User: The target is a DUF1850 domain-containing protein from Fusibacter, possibly a single domain of it.

Target sequence: MKGKPRVAFPSLKKGMTFIGIGIMILGIFIWTHRELKLVISHQETGEVYLTMPVHAGDLLTYEWIHSFEHIPWYEDFRIIGESCLDLEEIRVAGFGAGIPENKGTVTVKEGMVYMSNIHEIFKEIQWINSQTANQYIAVNDKPIIRGSELPHHEPILLKIERRFQLWRKPQ

Starting minibinder, 76 residues: MRKLAKVDDKGTTEYFFLGKNGELLMIEVSDEEVIAALYTRNGVKKRTISREQFEEMEERGLEEEAEKLVKEILAE

This is the structural model for those sequences.
Amino acid sequence: MKGKPRVAFPSLKKGMTFIGIGIMILGIFIWTHRELKLVISHQETGEVYLTMPVHAGDLLTYEWIHSFEHIPWYEDFRIIGESCLDLEEIRVAGFGAGIPENKGTVTVKEGMVYMSNIHEIFKEIQWINSQTANQYIAVNDKPIIRGSELPHHEPILLKIERRFQLWRKPQ
Amino acid sequence: MRKLAKVDDKGTTEYFFLGKNGELLMIEVSDEEVIAALYTRNGVKKRTISREQFEEMEERGLEEEAEKLVKEILAE
């Protein structure tokens, strides 16, 4: 004959159910409080130079002005989401003189070539930084960092990441 | 590389290519010369190439050959 009392199955099953619900609620809370962040870091070491909150639909501008030749170069990316940048437009100077009037997505005016409606998806932006070039990165037309603020001649990475954010100020 | 545009004007043709890291290559073909200009986040580099070289690039596939040309220009 066997008849040893066991721990009540209803109590254990009820406790396991509460733990499961708690994990799901925590998971939902973490997921819903993940925010998009623009992160600028070193490609090889992972050292972070800048982190800032961003939103889908924000405009990221890569602004390069070759100071010796005064050749402006601009890239406009739409921030779509995590690891997703939509290159919408490139603007360059110095090659517009022989291009006629607009032909579809190419426009020439005031010595600038505008290549619009590109819509090429980039997961990230990589470059070798130059502290002597006039270059800026801007979000919604507000400069956020310059080449002079990054290590000279080092491989840099810009990426949009979604990170858990507790008690962050709205931007 | 991805071809962004081809613009024809009075015997001059300009090709624009986009690289994976946002490099922009322009190839300008005229009656007299072929000029390649590479826009990078570190500046602009220009190079004259022969019409024969350009014609070979067209035969092999411009987008793939533009990638090779960019690598050559960057190695200078």
């Amino acid at each position: 004959m066997k008849g040893k009392p066991r721990v009540a199955f209803p109590s254990l099953k009820k406790g396991m159910t509460f733990i499961g619900i708690g994990i799901m609620i925590l998971g939902i809370f973490i997921w819903t409080h993940r925010e998009l962040k623009l992160v600028i870091s070193h490609q090889e070491t992972g050292e972070v130079y800048l982190t800032m909150p961003v939103h889908a639909g924000d405009l990221l501008t890569y602004e390069w002005i070759h100071s010796f030749e005064h050749i402006p170069w601009y890239e406009d990316f739409r921030i779509i989401g995590e690891s997703c940048l939509d290159l919408e437009e490139i603007r360059v100077a110095g090659f517009g003189a022989g291009i006629p009037e607009n032909k579809g997505t190419v426009t020439v005016k005031e010595g600038m070539v505008y290549m619009s409606n590109i819509h090429e998806i980039f997961k990230e932006i990589q470059w070798i930084n130059s502290q002597t070039a006039n270059q800026y990165i801007a979000v919604n037309d507000k400069p956020i960092i310059r080449g002079s603020e990054l290590p000279h001649h080092e491989p840099i990475l810009l990426k949009i990441e979604r990170r858990f954010q507790l008690w962050r100020k709205p931007q | 590389m991805r071809k962004l545009a081809k613009v024809d004007d009075k015997g001059t043709t300009e090709y624009f290519f986009l690289g994976k890291n946002g490099e922009l290559l322009m190839i300008e073909v005229s009656d007299e010369e072929v000029i390649a200009a590479l826009y990078t986040r570190n500046g602009v580099k220009k190079r004259t190439i022969s019409r024969e070289q350009f014609e070979e690039m067209e035969e092999r596939g411009l987008e793939e050959e533009a990638e090779k040309l960019v690598k050559e220009i960057l190695a200078e």

What is the site like?

Expert: It consists of strands and loops bearing a mix of aromatic, aliphatic and polar side chains. The structures and binding outcomes discussed here all come from computational prediction, with nothing measured. Each mutant is made from, and compared with, the incumbent, meaning the best design so far.

User: What does aspartate in place of the binder's Val44 do?

Expert: It gives a large predicted gain and becomes the incumbent. Valine, on strand 5, only grazes the target's His66. Aspartate hydrogen bonds to target His66 and Ser67, including the Ser67 backbone, and rests against Phe68. This polar patch probably suits a hydrogen bond acceptor. The pose also shifts, and binder Lys6 gains a backbone hydrogen bond with target Glu101.

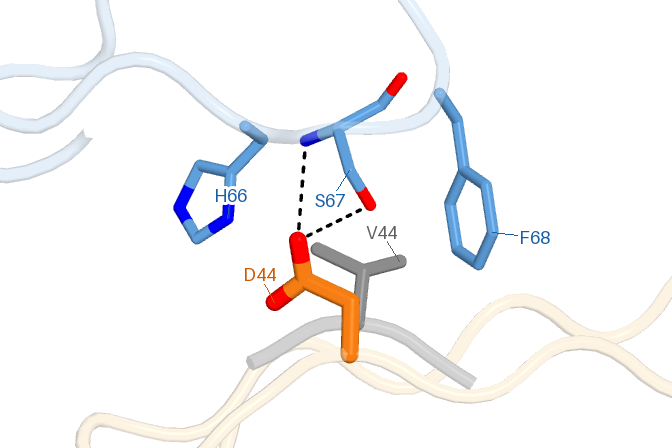
Aspartate (orange) in place of Val44 (gray), with target His66, Ser67 and Phe68 (blue) and the old binder laid onto the new pose. In every panel, a dashed line is a polar contact in that particular model; the text follows the consensus of the predictions, so the two can differ.

User: And tyrosine in place of Val7, with asparagine in place of Asp9?

Expert: That mutant scores below the incumbent. On strand 1, valine sits against target Gly98, Pro100 and Val108, while the bulkier tyrosine meets Pro100 and Val113. Aspartate lies against target Ala97 and Gly98, whereas asparagine only skims that loop. Either substitution could be responsible.

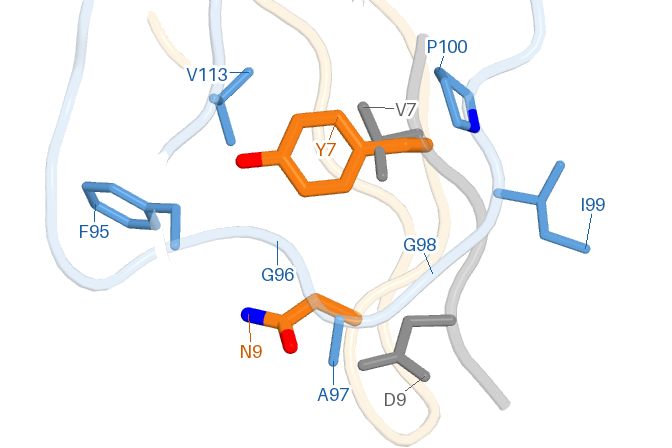
Tyrosine in place of Val7 and asparagine in place of Asp9, with target Phe95 through Pro100 and Val113.

User: Isoleucine in place of Ala37?

Expert: The predicted loss is large. Alanine, on strand 4, has only a glancing contact with target Phe68, and the mutant cannot be placed reliably on the target. There may be no room for a larger, branched side chain, though no contacts are available to confirm this.

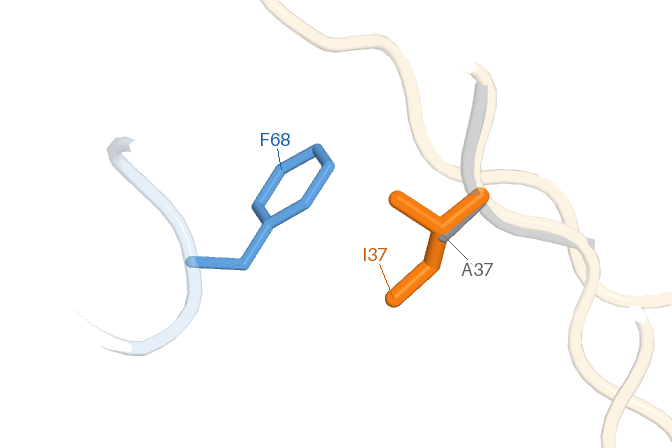
Isoleucine in place of Ala37, laid onto the earlier pose, with target Phe68.

User: What about glutamine in place of Arg41?

Expert: It is predicted to be harmless, and the incumbent stays. This loop arginine forms a salt bridge with target Glu75 and contacts Trp64, Ile125, Gln126 and Trp127. Glutamine retains only the Gln126 contact and a backbone hydrogen bond with target Ile128, so the salt bridge appears dispensable.

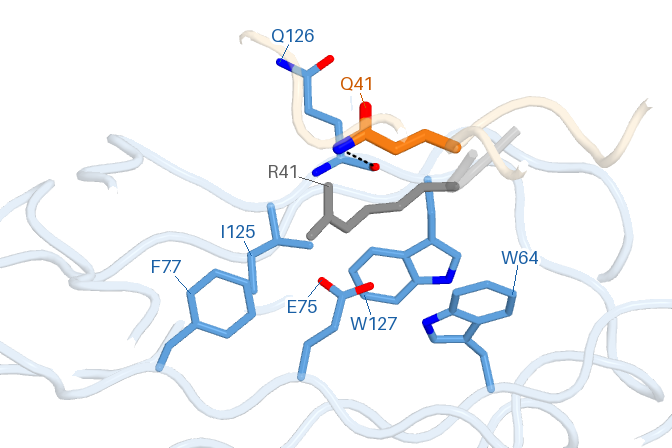
Glutamine in place of Arg41, with target Trp64, Glu75, Phe77 and Ile125 through Trp127.

User: Isoleucine in place of Phe16?

Expert: This mutant is predicted to bind worse. From strand 2, phenylalanine reaches target Phe95 and Met115, but isoleucine reaches only Met115. Binder Val7 also loses target Pro100. Hydrophobicity alone seems insufficient here, perhaps because the ring is needed to span the distance.

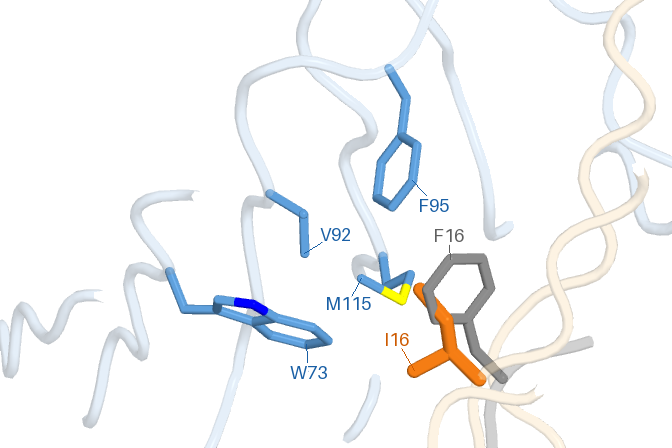
Isoleucine in place of Phe16, with target Trp73, Val92, Phe95 and Met115.

User: How does glutamate in place of Leu24 fare?

Expert: It is predicted to be harmful. Leucine, on strand 3, nestles against target Trp73 and Ile90. Glutamate keeps Trp73, loses Ile90 and brings its negative charge near target Glu75. Repulsion and the loss of hydrophobic contact are both plausible causes.

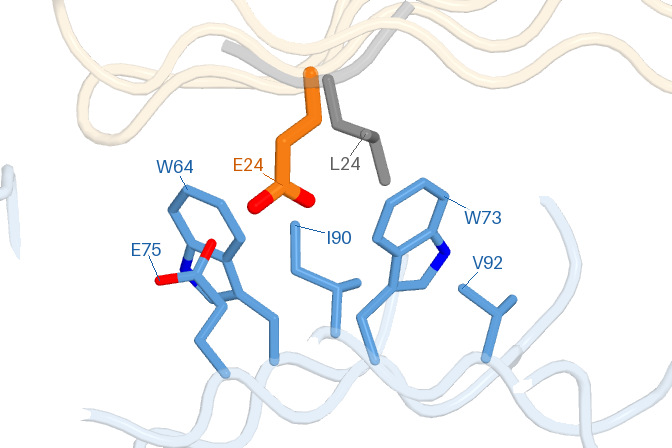
Glutamate in place of Leu24, with target Trp64, Trp73, Glu75, Ile90 and Val92.

User: Aspartate in place of Asn42?

Expert: It scores about level with the incumbent and is not kept. Both loop residues touch target Ile128, but aspartate lacks asparagine's hydrogen bond to its backbone, consistent with losing the amide donor. That bond seems to contribute little.

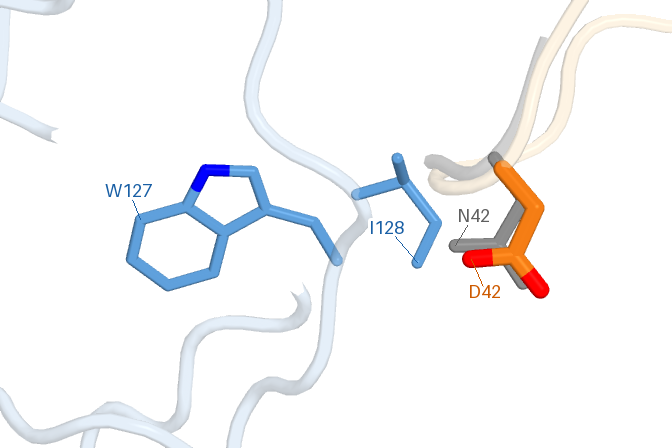
Aspartate in place of Asn42, with target Trp127 and Ile128.

User: What of arginine in place of Lys6, together with serine in place of Asn42?

Expert: The pair brings a predicted gain, and both join Asp44 in the incumbent. On strand 1, arginine preserves lysine's contact and backbone hydrogen bond with target Glu101. Serine, like asparagine, touches target Ile128 and bonds to its backbone. Elsewhere, binder Phe16 gains target Val92 and Val113, while binder Arg41 lets go of target Gln126 through Ile128. The unchanged local contacts do not explain the gain, and neither substitution can be credited alone.

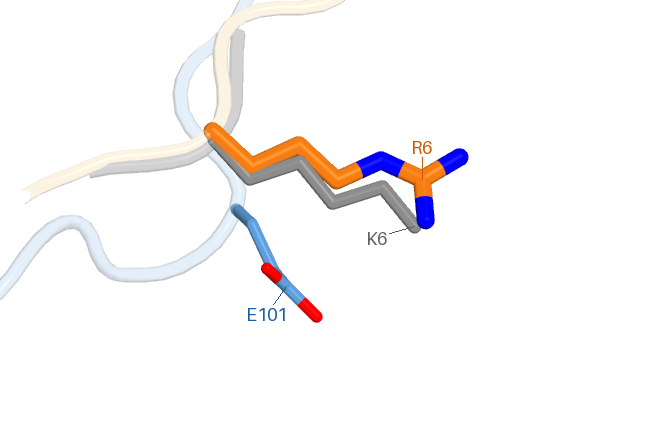
Arginine in place of Lys6, with target Glu101.

User: Alanine in place of Lys3?

Expert: The result is a predicted loss. This strand 1 lysine forms a salt bridge with target Glu101, whereas alanine makes no lasting contact. Binder Arg6 picks up a salt bridge to the same glutamate, apparently without making up the difference.

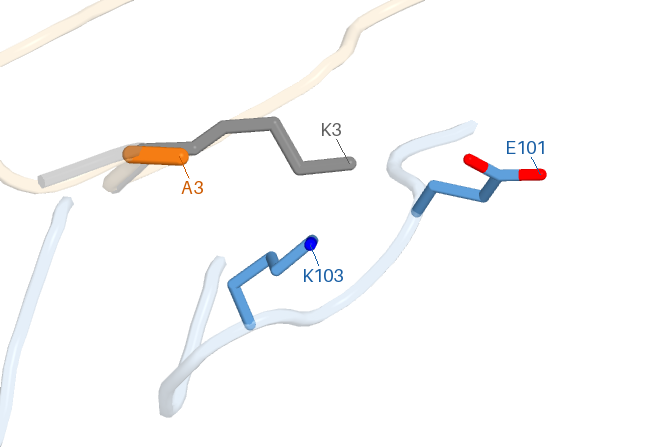
Alanine in place of Lys3, with target Glu101 and Lys103.

User: Proline in place of Phe16?

Expert: It scores far below the incumbent. Phenylalanine now lies among target Val92, Phe95, Val113 and Met115, and with proline no dependable complex emerges. Proline removes the aromatic ring and a backbone hydrogen bond donor, so it may disrupt strand 2 as well as this hydrophobic cluster.

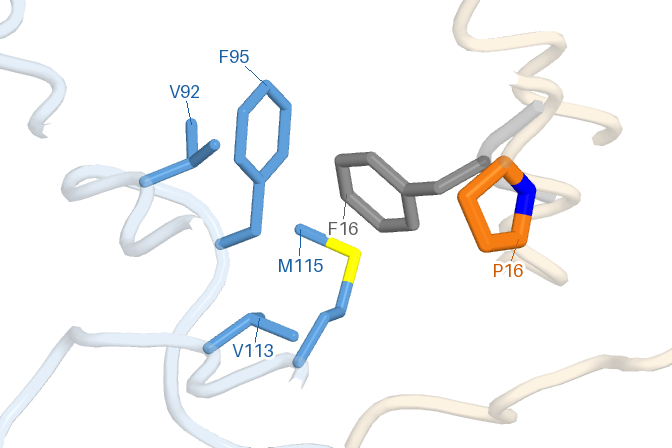
Proline in place of Phe16, laid onto the earlier pose, with target Val92, Phe95, Val113 and Met115.

User: How about glutamate in place of Asp8, plus proline in place of Asp44?

Expert: This mutant is predicted to bind far worse. Glutamate preserves strand 1's backbone hydrogen bond with target Ile99. Proline, however, gives up the hydrogen bonds to target His66 and Ser67 and the contact with Phe68. That makes position 44 the likelier cause, although the substitutions are not tested separately.

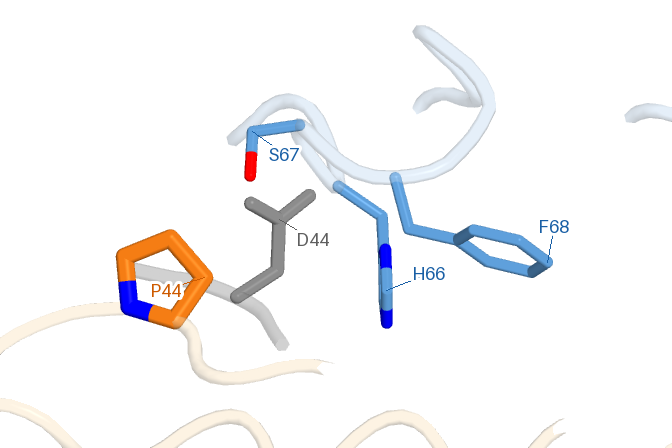
Proline in place of Asp44, with target His66, Ser67 and Phe68.

User: Isoleucine in place of Arg2, and glycine in place of Asp44?

Expert: Together they cause a large predicted loss. On strand 1, arginine bonds to the backbone of target Ile118 and forms a salt bridge with Glu120, while isoleucine merely leans on Glu120. Glycine forfeits the hydrogen bonds to target His66 and Ser67. Strand 1 also loses its backbone bonds to target Ile99 and Glu101. With both regions disturbed, the blame cannot be divided.

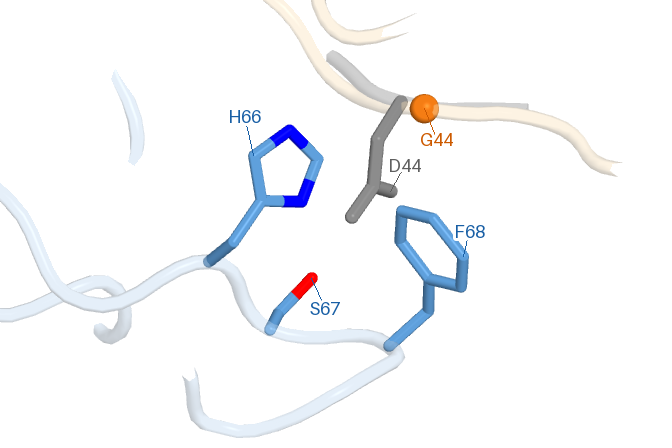
Glycine in place of Asp44, with target His66, Ser67 and Phe68.

User: Arginine in place of Glu28?

Expert: It scores above the incumbent and is carried forward. Glutamate, on strand 3, only brushes target Phe95, and arginine brushes both Phe95 and Glu69. A positive charge near that target glutamate may be more favorable, but no salt bridge appears, so the contacts do not settle the reason.

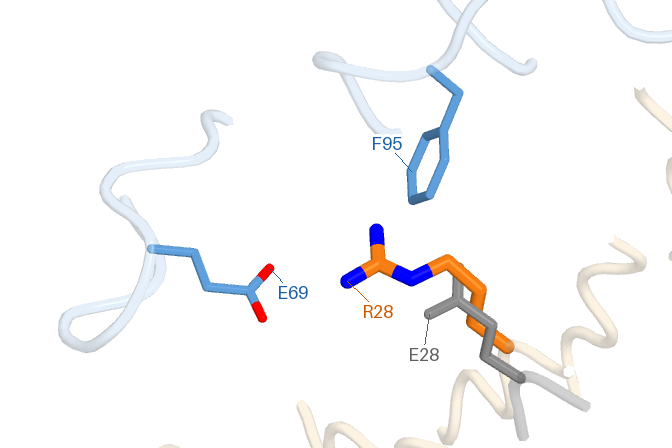
Arginine in place of Glu28, with target Glu69 and Phe95.

User: What happens with tryptophan in place of Tyr39?

Expert: Predicted binding is essentially unchanged, so tyrosine stays. From strand 4, tyrosine contacts target His66 and Trp73. Tryptophan keeps these and adds Phe68, Val92 and Phe95. Either aromatic seems to fit, and the wider contact brings no evident benefit.

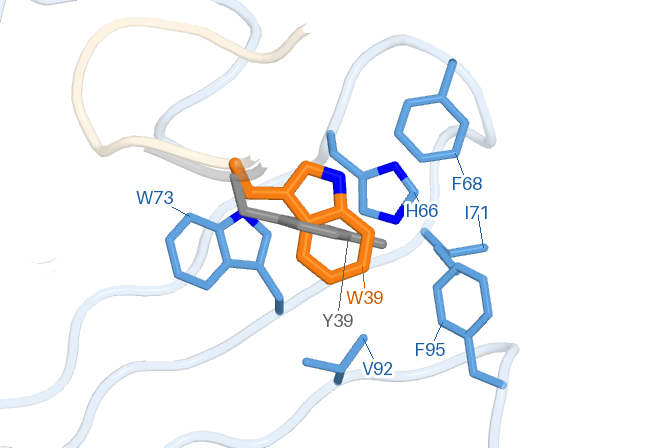
Tryptophan in place of Tyr39, with target His66, Phe68, Ile71, Trp73, Val92 and Phe95.

User: Valine in place of Ala5?

Expert: It is predicted to be very harmful. Alanine's methyl group, on strand 1, fits against target Val106 and Met115, and with valine the binder's placement becomes uncertain. The space is probably too tight for a branched side chain.

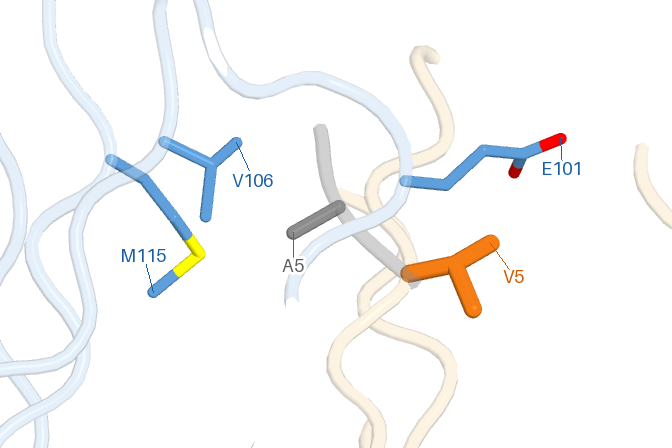
Valine in place of Ala5, laid onto the earlier pose, with target Glu101, Val106 and Met115.

User: Threonine in place of Val7, with valine in place of Leu18?

Expert: That mutant scores far below the incumbent, and no trustworthy binding arrangement is found. Binder Val7 normally meets target Gly98, Pro100 and Val108, a largely nonpolar patch that may disfavor threonine's hydroxyl. Leu18, on strand 2, hardly reaches the target but might support the binder's fold. Either or both could matter.

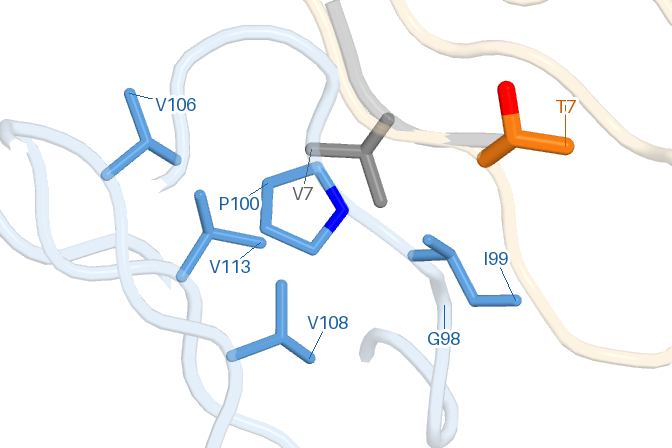
Threonine in place of Val7, laid onto the earlier pose, with target Gly98 through Pro100, Val106, Val108 and Val113.

User: Valine in place of Asp8, and glutamine in place of Asp9?

Expert: The pair is predicted to bind worse. Valine keeps strand 1's backbone hydrogen bond with target Ile99, while position 9 trades its contact with target Gly98 for Ala97. These small differences neither explain the loss nor single out a substitution.

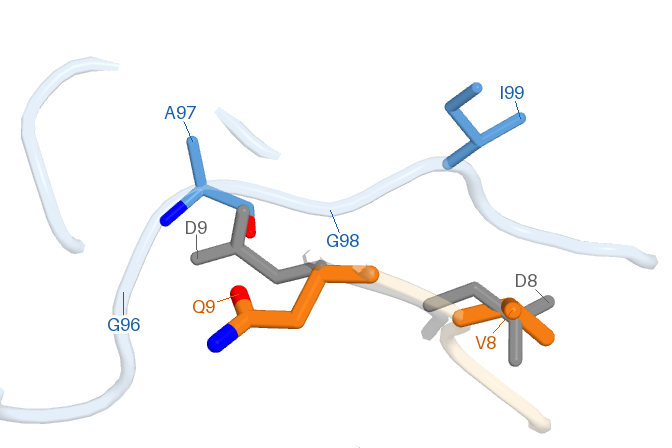
Valine in place of Asp8 and glutamine in place of Asp9, with target Gly96 through Ile99.

User: Which design is best overall?

Expert: It carries arginine in place of Lys6, arginine in place of Glu28, serine in place of Asn42 and aspartate in place of Val44. It is predicted to bind far better than the start, with a confidently modelled interface.

Its sequence: MRKLARVDDKGTTEYFFLGKNGELLMIRVSDEEVIAALYTRSGDKKRTISREQFEEMEERGLEEEAEKLVKEILAE

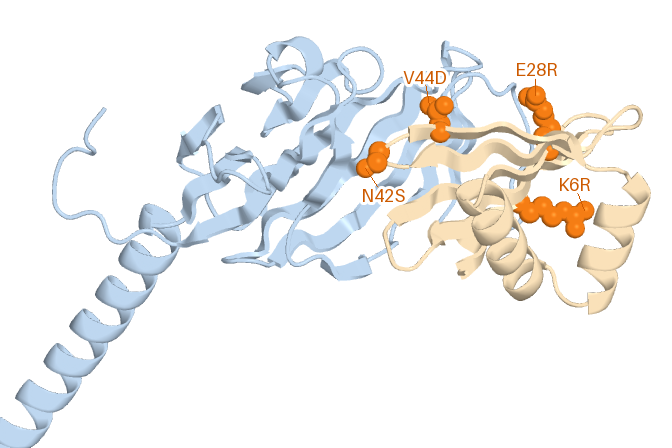
The whole final complex, with the target pale blue, the binder pale orange and side chains that differ from the start as orange spheres.

User: So what does this target want from a binder?

Expert: The predictions favor aspartate at binder position 44, hydrogen bonding to target His66 and Ser67. Valine there scores far lower, as do the paired mutants containing proline or glycine.

They also favor a first strand whose backbone bonds to target Ile99 and Glu101, with a small alanine at position 5 and a positive side chain at position 3. Binder Arg2 and Val7 look worth keeping, though that evidence comes only from paired substitutions. On the hydrophobic face, the preference is for phenylalanine at binder position 16, against target Phe95 and Met115, and leucine at 24, against target Ile90. Arginine is preferred to glutamate at binder position 28, and Arg6 with Ser42 is favored as a pair. The binder tolerates tryptophan at 39, glutamine at 41 and aspartate at 42.

In the binder, the predictions argue against larger, branched side chains at 5 and 37, isoleucine or proline at 16, and a negative charge at 24, close to the target's Glu75.